# Shaping a nanobody interface against a Bacteroidota stress responsive protein

The target is a stress responsive protein from Bacteroidota.

Target sequence: MVKHVVMWRFKDEANGNTKSENIKKTIEILQSLKGKIETLSSLETGENFNPSEAAFDLVLITTHPDKEGLDAYQTHPDHKEAGAFIGSVVSERVVTDFEF

Starting nanobody, numbered sequentially rather than by an antibody scheme: QVQLVESGGGSVQAGGSLRLSCAASGNISNIVAMGWFRQGPGKEREGVASILIRTDFRYYTDSVKGRFTISQDNAKNTIYLQMNSLKPEDTAMYFCAGLFERDDDGGYYDVEYYWGRGTQVTVSS

Backbone model:
Amino acid sequence: MVKHVVMWRFKDEANGNTKSENIKKTIEILQSLKGKIETLSSLETGENFNPSEAAFDLVLITTHPDKEGLDAYQTHPDHKEAGAFIGSVVSERVVTDFEF
Amino acid sequence: QVQLVESGGGSVQAGGSLRLSCAASGNISNIVAMGWFRQGPGKEREGVASILIRTDFRYYTDSVKGRFTISQDNAKNTIYLQMNSLKPEDTAMYFCAGLFERDDDGGYYDVEYYWGRGTQVTVSS
């Protein structure tokens, strides 16, 4: 099994929307991927509630059968479309991928 | 080069309806999303509704939910905004916007944003 953990910081304002609105929209888009990508075994999102200089705004946690499954998820056209939107509203992205 | 052209604006009484159209032309093969934004008198531009082209995922700002409907006709590269139950506070210049991936093998988040010239919507009480 492979776990893919992504965290983002959002722009204060992007595309005529506030940070809060863009976070909400991103969560809805990400959750809409459930059941549409075969190698996406699970998907969770979490909005940060505890502000600090080290804090990010949103976490995505996905699981996949193996490394090939993660690659298939990341290259899936629905994921690419979501990623392009997310990229327009975020300022920073960090990632950790690991086996379990 | 991408062009976005809005149409369908006008004046209506409160409670009325209008349908906006936005046609995309030019190098549009890498379109990801389109949407409607508005700017009222003395206000900042705000998002109204948007659509992801491939998945047809639709998003609305809270103030228009249940009253406005975004849709697309991919054969015509056109999106629509059906505006029902219009209120005076909906009075604004309405802009079409499009989000496009750049046509290269650049990095993650390599996108461009294009704007139309706008169409005026005026709702009288």

All structures and binding effects here are computational predictions, with no experimental measurements behind them.

## Side chains in CDR2 and CDR3

The first trial changes binder Leu52 to Val in CDR2, where the leucine rests against target Ile29 and Glu81. Compared with the template, meaning the best design so far, the mutation produces far looser predicted binding. No reliable pose emerges, which suggests that the shorter valine cannot supply packing the interface depends on. Leu52 stays.

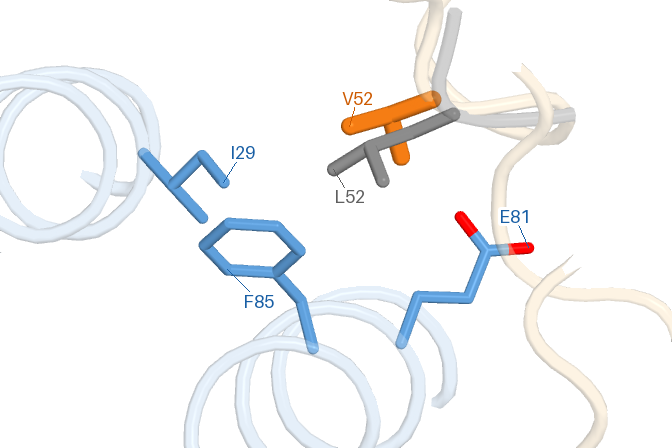
Leu52 to Val beside target Ile29, Glu81 and Phe85, with the old side chain gray, the new one orange and target residues blue. Here and below, any dashes link polar atoms that lie close in one sampled model; the description keeps to bonds found in a majority of the models.

Trial 2 changes Tyr108 to Ser in CDR3, at a position with no persistent target contact. The variant is predicted to engage the target about as strongly as the template does. Serine makes no steady contact either, so the interface probably has little use for this side chain. The template keeps Tyr108.

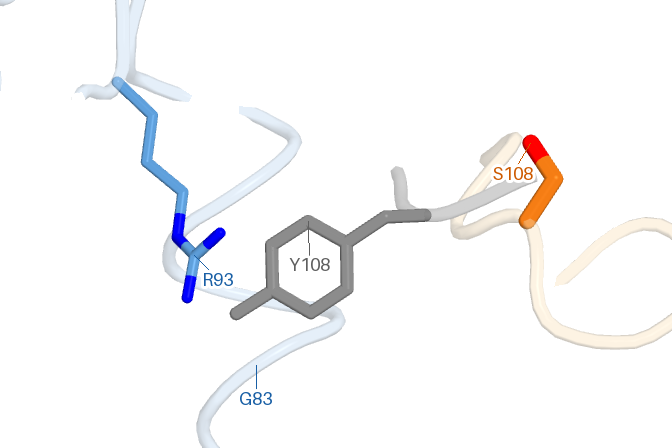
Tyr108 to Ser, shown with target Gly83 and Arg93.

Trial 3 changes Tyr113 to Leu in CDR3, where the ring lies against Asn15 in a target loop. Taken on its own, the mutation appears to favor binding in the model, and Leu113 enters the template. Leucine still touches Asn15. A smaller nonpolar group may fit more comfortably, although the contacts alone do not explain the gain.

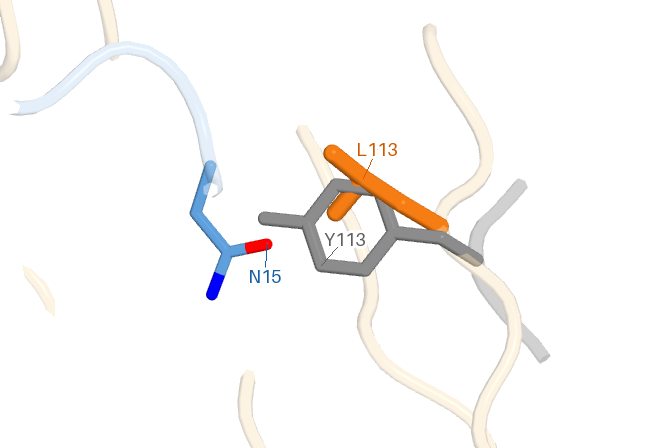
Tyr113 to Leu next to target Asn15.

## The helix around target Glu81

In trial 4, the binder is altered from Thr55 to Ser. This CDR2 threonine touches target Asp78 and hydrogen-bonds to target Glu81 through both backbone and side chain. The predicted grip tightens, and Ser55 is carried forward.

Serine keeps the bonds to Glu81 but gives up Asp78. Elsewhere, binder Val32, Phe37 and Val111 lose touch with target Glu81, Asn15 and Ala84, respectively. Lost contacts hardly account for an improvement, but removing the methyl group may let the hydroxyl meet the carboxylate with less strain.

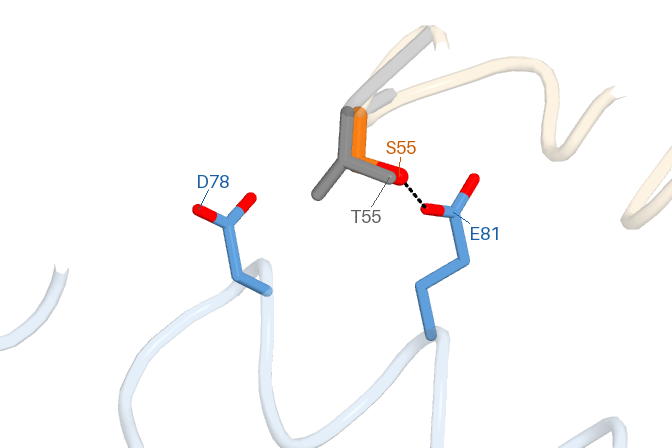
Thr55 to Ser beside target Asp78 and Glu81.

Trial 5 changes Val32 to Leu in CDR1, where valine now touches only target Ala84. Compared with the template, this produces tighter computed binding, and Leu32 is adopted. Leucine reaches target Glu81 and Phe85 as well as Ala84. These residues lie on neighboring helical turns, and the extra carbon probably lets the side chain fill the space between them.

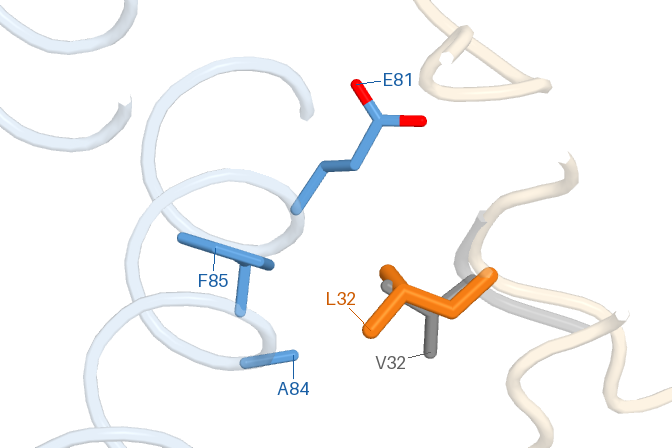
Val32 to Leu with target Glu81, Ala84 and Phe85.

Trial 6 changes Leu32 to Thr, replacing the side chain that spans this patch. The variant is predicted to engage the target far less strongly than the template does. Threonine retains only Ala84, while binder Leu99 trades target Asn15 for Phe85 and the framework gains contacts with target Asn15 and Asn17. Short and polar, threonine seems poorly suited to covering the helix. Leu32 remains.

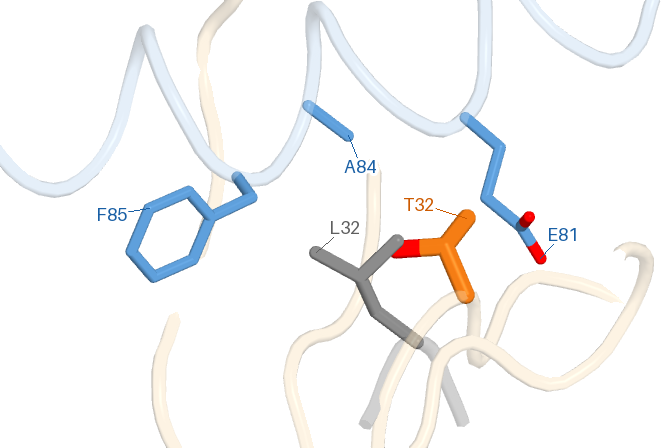
Leu32 to Thr with target Glu81, Ala84 and Phe85.

## The helical face and the target's Asn15 loop

Trial 7 changes Phe57 to Ile in CDR2, where the ring covers Glu28, Ile29 and Ser32 on another target helix. By itself, the mutation appears to disfavor modelled binding, so Phe57 stays. Isoleucine keeps Ile29 and Ser32 but exchanges Glu28 for target Lys36. Binder Ser55 and Leu99 gain contacts, while binder Asp62 loses its salt bridge to target Lys24. A flat ring probably covers this helix better than a branched chain.

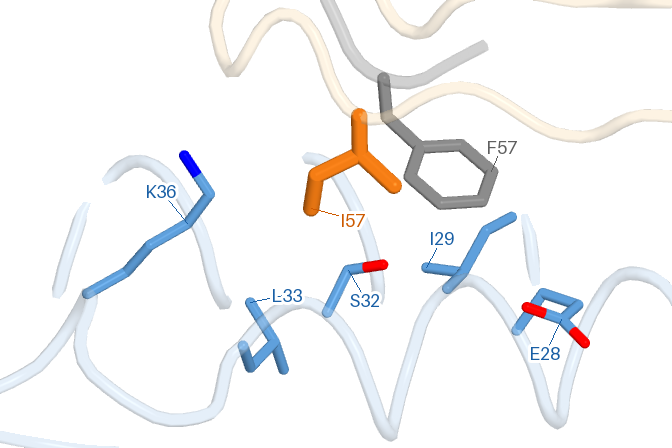
Phe57 to Ile among target Glu28, Ile29, Ser32, Leu33 and Lys36.

In trial 8, the binder is altered from Leu99 to Ile, at a CDR3 position that touches target Asn15 in the template. Its predicted grip loosens greatly, and Leu99 is retained. Isoleucine also touches Asn15, so the contacts leave the loss unexplained. One possibility is that branching next to the backbone crowds the base of CDR3.

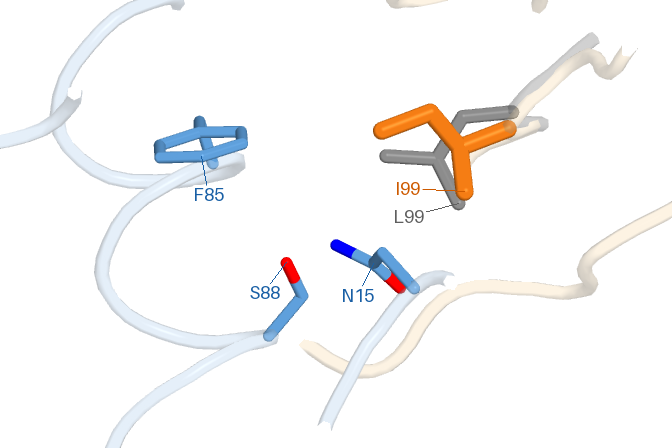
Leu99 to Ile with target Asn15, Phe85 and Ser88.

Trial 9 changes Arg54 to Met in CDR2. The arginine leans on target Pro77 and Glu81, forms a salt bridge with target Asp78, and hydrogen-bonds to Glu81 through its backbone. Compared with the template, the mutation produces roughly equivalent predicted binding. Methionine lies against the same residues and preserves the backbone bond, suggesting that the charge pair adds little or that packing compensates for it. Arg54 stays.

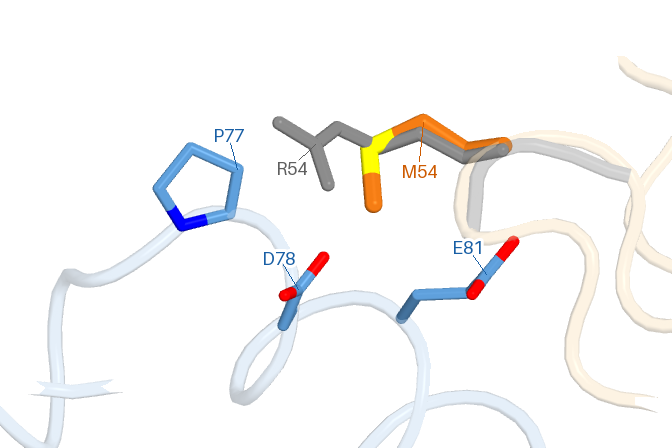
Arg54 to Met beside target Pro77, Asp78 and Glu81.

Trial 10 changes Val111 to Ile in CDR3, where valine meets target Ser88. The variant is expected to engage the target much less strongly than the template does. The Ser88 contact survives, leaving no evident cause, though there may be too little room for another carbon. The template keeps Val111.

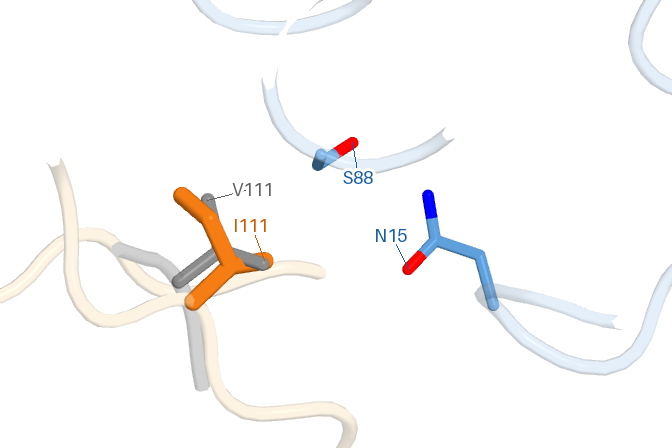
Val111 to Ile with target Asn15 and Ser88.

Trial 11 changes Leu32 to His, returning to the CDR1 contact with target Glu81, Ala84 and Phe85. Taken alone, the mutation appears to disfavor predicted binding strongly. Histidine holds only Ala84. Among other shifts, binder Lys65 loses its salt bridge to target Glu28, and binder Glu44 approaches the like charge of target Glu13. Together with valine and threonine, this suggests that the position needs both reach and nonpolar character. Leu32 stays.

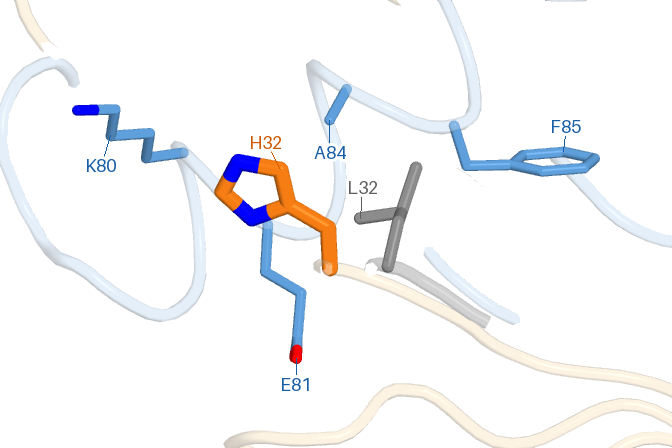
Leu32 to His among target Lys80, Glu81, Ala84 and Phe85.

## CDR2 and the base of CDR3

In trial 12, the binder is altered from Tyr59 to Pro in CDR2, where tyrosine lies along target Lys24, Lys25 and Glu28. The computed grip loosens sharply, and the model cannot place the binder with confidence. Proline removes both the broad aromatic surface and a backbone hydrogen-bond donor, so it may damage packing and local structure together. Tyr59 is kept.

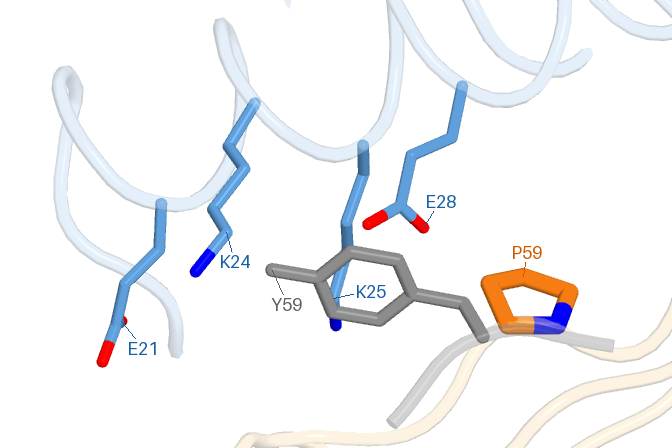
Tyr59 to Pro with target Glu21, Lys24, Lys25 and Glu28.

Trial 13 changes Phe57 to His, replacing the binder ring that covers target Glu28, Ile29 and Ser32. Relative to the template, this produces looser predicted binding. Histidine keeps Glu28 and Ile29 but no longer reaches Ser32. Isoleucine offers hydrophobicity and histidine offers a ring, yet the site seems to prefer the two combined, and Phe57 remains.

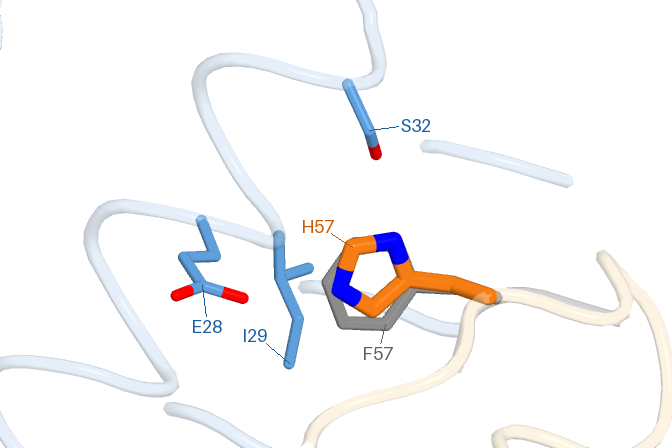
Phe57 to His beside target Glu28, Ile29 and Ser32.

Trial 14 changes Leu99 to Met at the CDR3 contact with target Asn15. In the model, the variant engages the target less strongly than the template does. Methionine keeps Asn15 and adds target Phe85, showing that an extra contact need not help. Its flexible chain may fit more easily than isoleucine but cost more to hold still than leucine. Leu99 stays.

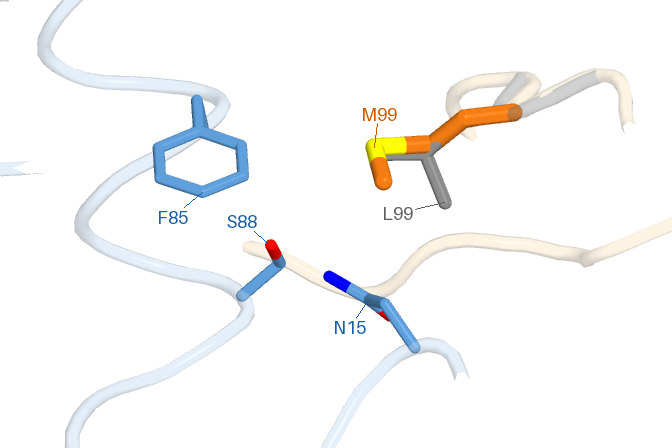
Leu99 to Met with target Asn15, Phe85 and Ser88.

Trial 15 changes Ser55 to Gly, where the binder's backbone and hydroxyl both hydrogen-bond to target Glu81. On its own, the mutation appears to disfavor computed binding heavily, and no dependable pose results. Glycine lacks the hydroxyl shared by serine and threonine, and its flexibility may also unsettle the CDR2 turn that holds Glu81. Ser55 is retained.

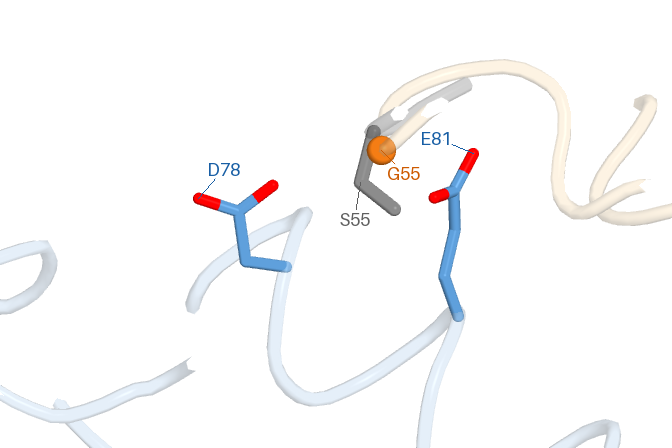
Ser55 to Gly beside target Asp78 and Glu81.

In trial 16, the binder is altered from Ser50 to Tyr in CDR2, where serine hydrogen-bonds to target Lys25. Its predicted grip becomes far looser. Tyrosine loses that bond and meets target Phe85 instead. The ring probably carries the hydroxyl out of position and crowds a space suited to a small residue, so Ser50 stays.

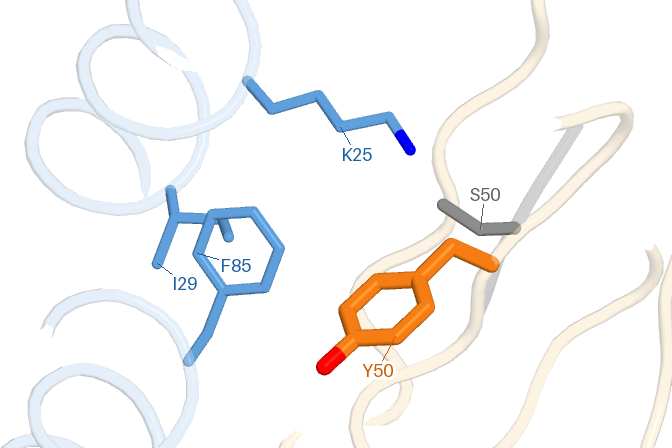
Ser50 to Tyr among target Lys25, Ile29 and Phe85.

## The CDR3 side of the interface

Trial 17 changes binder Leu113 to His, where leucine rests on target Asn15. Compared with the template, this produces much looser modelled binding. Histidine keeps the contact and adds a hydrogen bond to Asn15, while binder Tyr59 gains target Glu21. The contacts do not explain the loss, but the new bond may fail to repay the cost of stripping water from a polar ring. Leu113 remains.

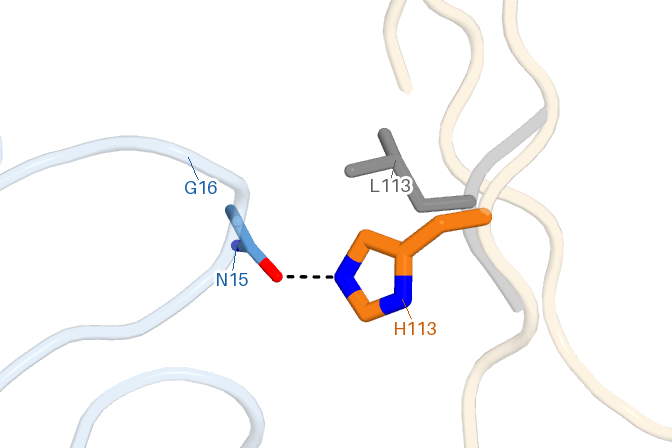
Leu113 to His next to target Asn15 and Gly16.

Trial 18 changes Leu99 to Phe, again replacing a binder contact with target Asn15. The variant is predicted to engage the target far less strongly than the template does. Phenylalanine only grazes target Ser88, and the binder shifts position. Among the changes, binder Leu32 leaves target Phe85, binder Phe37 leaves target Gly16 and Asn17, and binder Asp62 nears the like charge of target Glu21. The ring is probably too bulky for the original arrangement. Leu99 is kept.

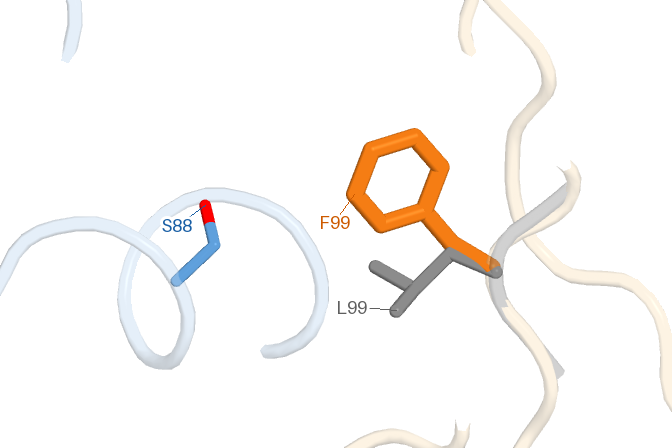
Leu99 to Phe near target Ser88, with the old binder laid onto the new pose.

Trial 19 changes Tyr109 to Phe in CDR3, where tyrosine lies over target Gly83 and Ala84. Taken on its own, the mutation appears roughly neutral for predicted binding. Phenylalanine sits against target Gly87 instead, suggesting that the hydroxyl is dispensable and the ring has some freedom along the helix. The template keeps Tyr109.

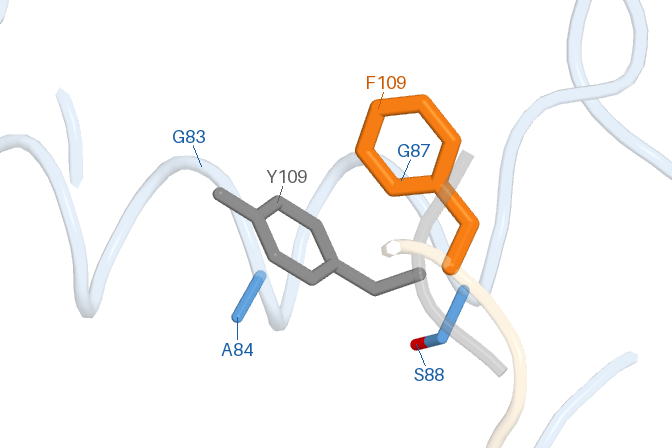
Tyr109 to Phe with target Gly83, Ala84, Gly87 and Ser88.

## The whole interface

The best design carries Tyr113 to Leu, Thr55 to Ser and Val32 to Leu. It is predicted to bind far better than the starting nanobody, and its interface is modelled with confidence.

Final sequence: QVQLVESGGGSVQAGGSLRLSCAASGNISNILAMGWFRQGPGKEREGVASILIRSDFRYYTDSVKGRFTISQDNAKNTIYLQMNSLKPEDTAMYFCAGLFERDDDGGYYDVELYWGRGTQVTVSS

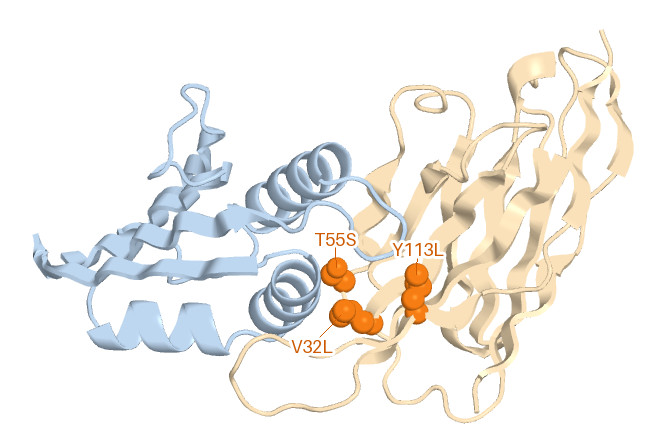
The final complex, with the target pale blue, the binder pale orange and the side chains that differ from the start as orange spheres.

The predictions favor a binder that holds target Glu81 with the backbone of CDR2 residues 53 to 55 and a small hydroxyl side chain at 55. Around this anchor, they favor leucine's nonpolar reach at binder positions 32 and 52. On the helix bearing target Lys25 and Ile29, they favor broad aromatic rings at binder positions 57 and 59 and a small hydrogen-bonding residue at 50. In CDR3, the preferred residues are leucines at 99 and 113 against target Asn15, and valine at 111 against target Ser88.

Binder positions 54, 108 and 109 tolerate the mutations tried. The predictions argue against polar residues at 32, 57 and 113, a shorter chain at 52, added bulk at 50 and 111, altered shape at 99, glycine at 55 and proline at 59. On this target, they appear to reward a well-fitting side chain more than an additional contact.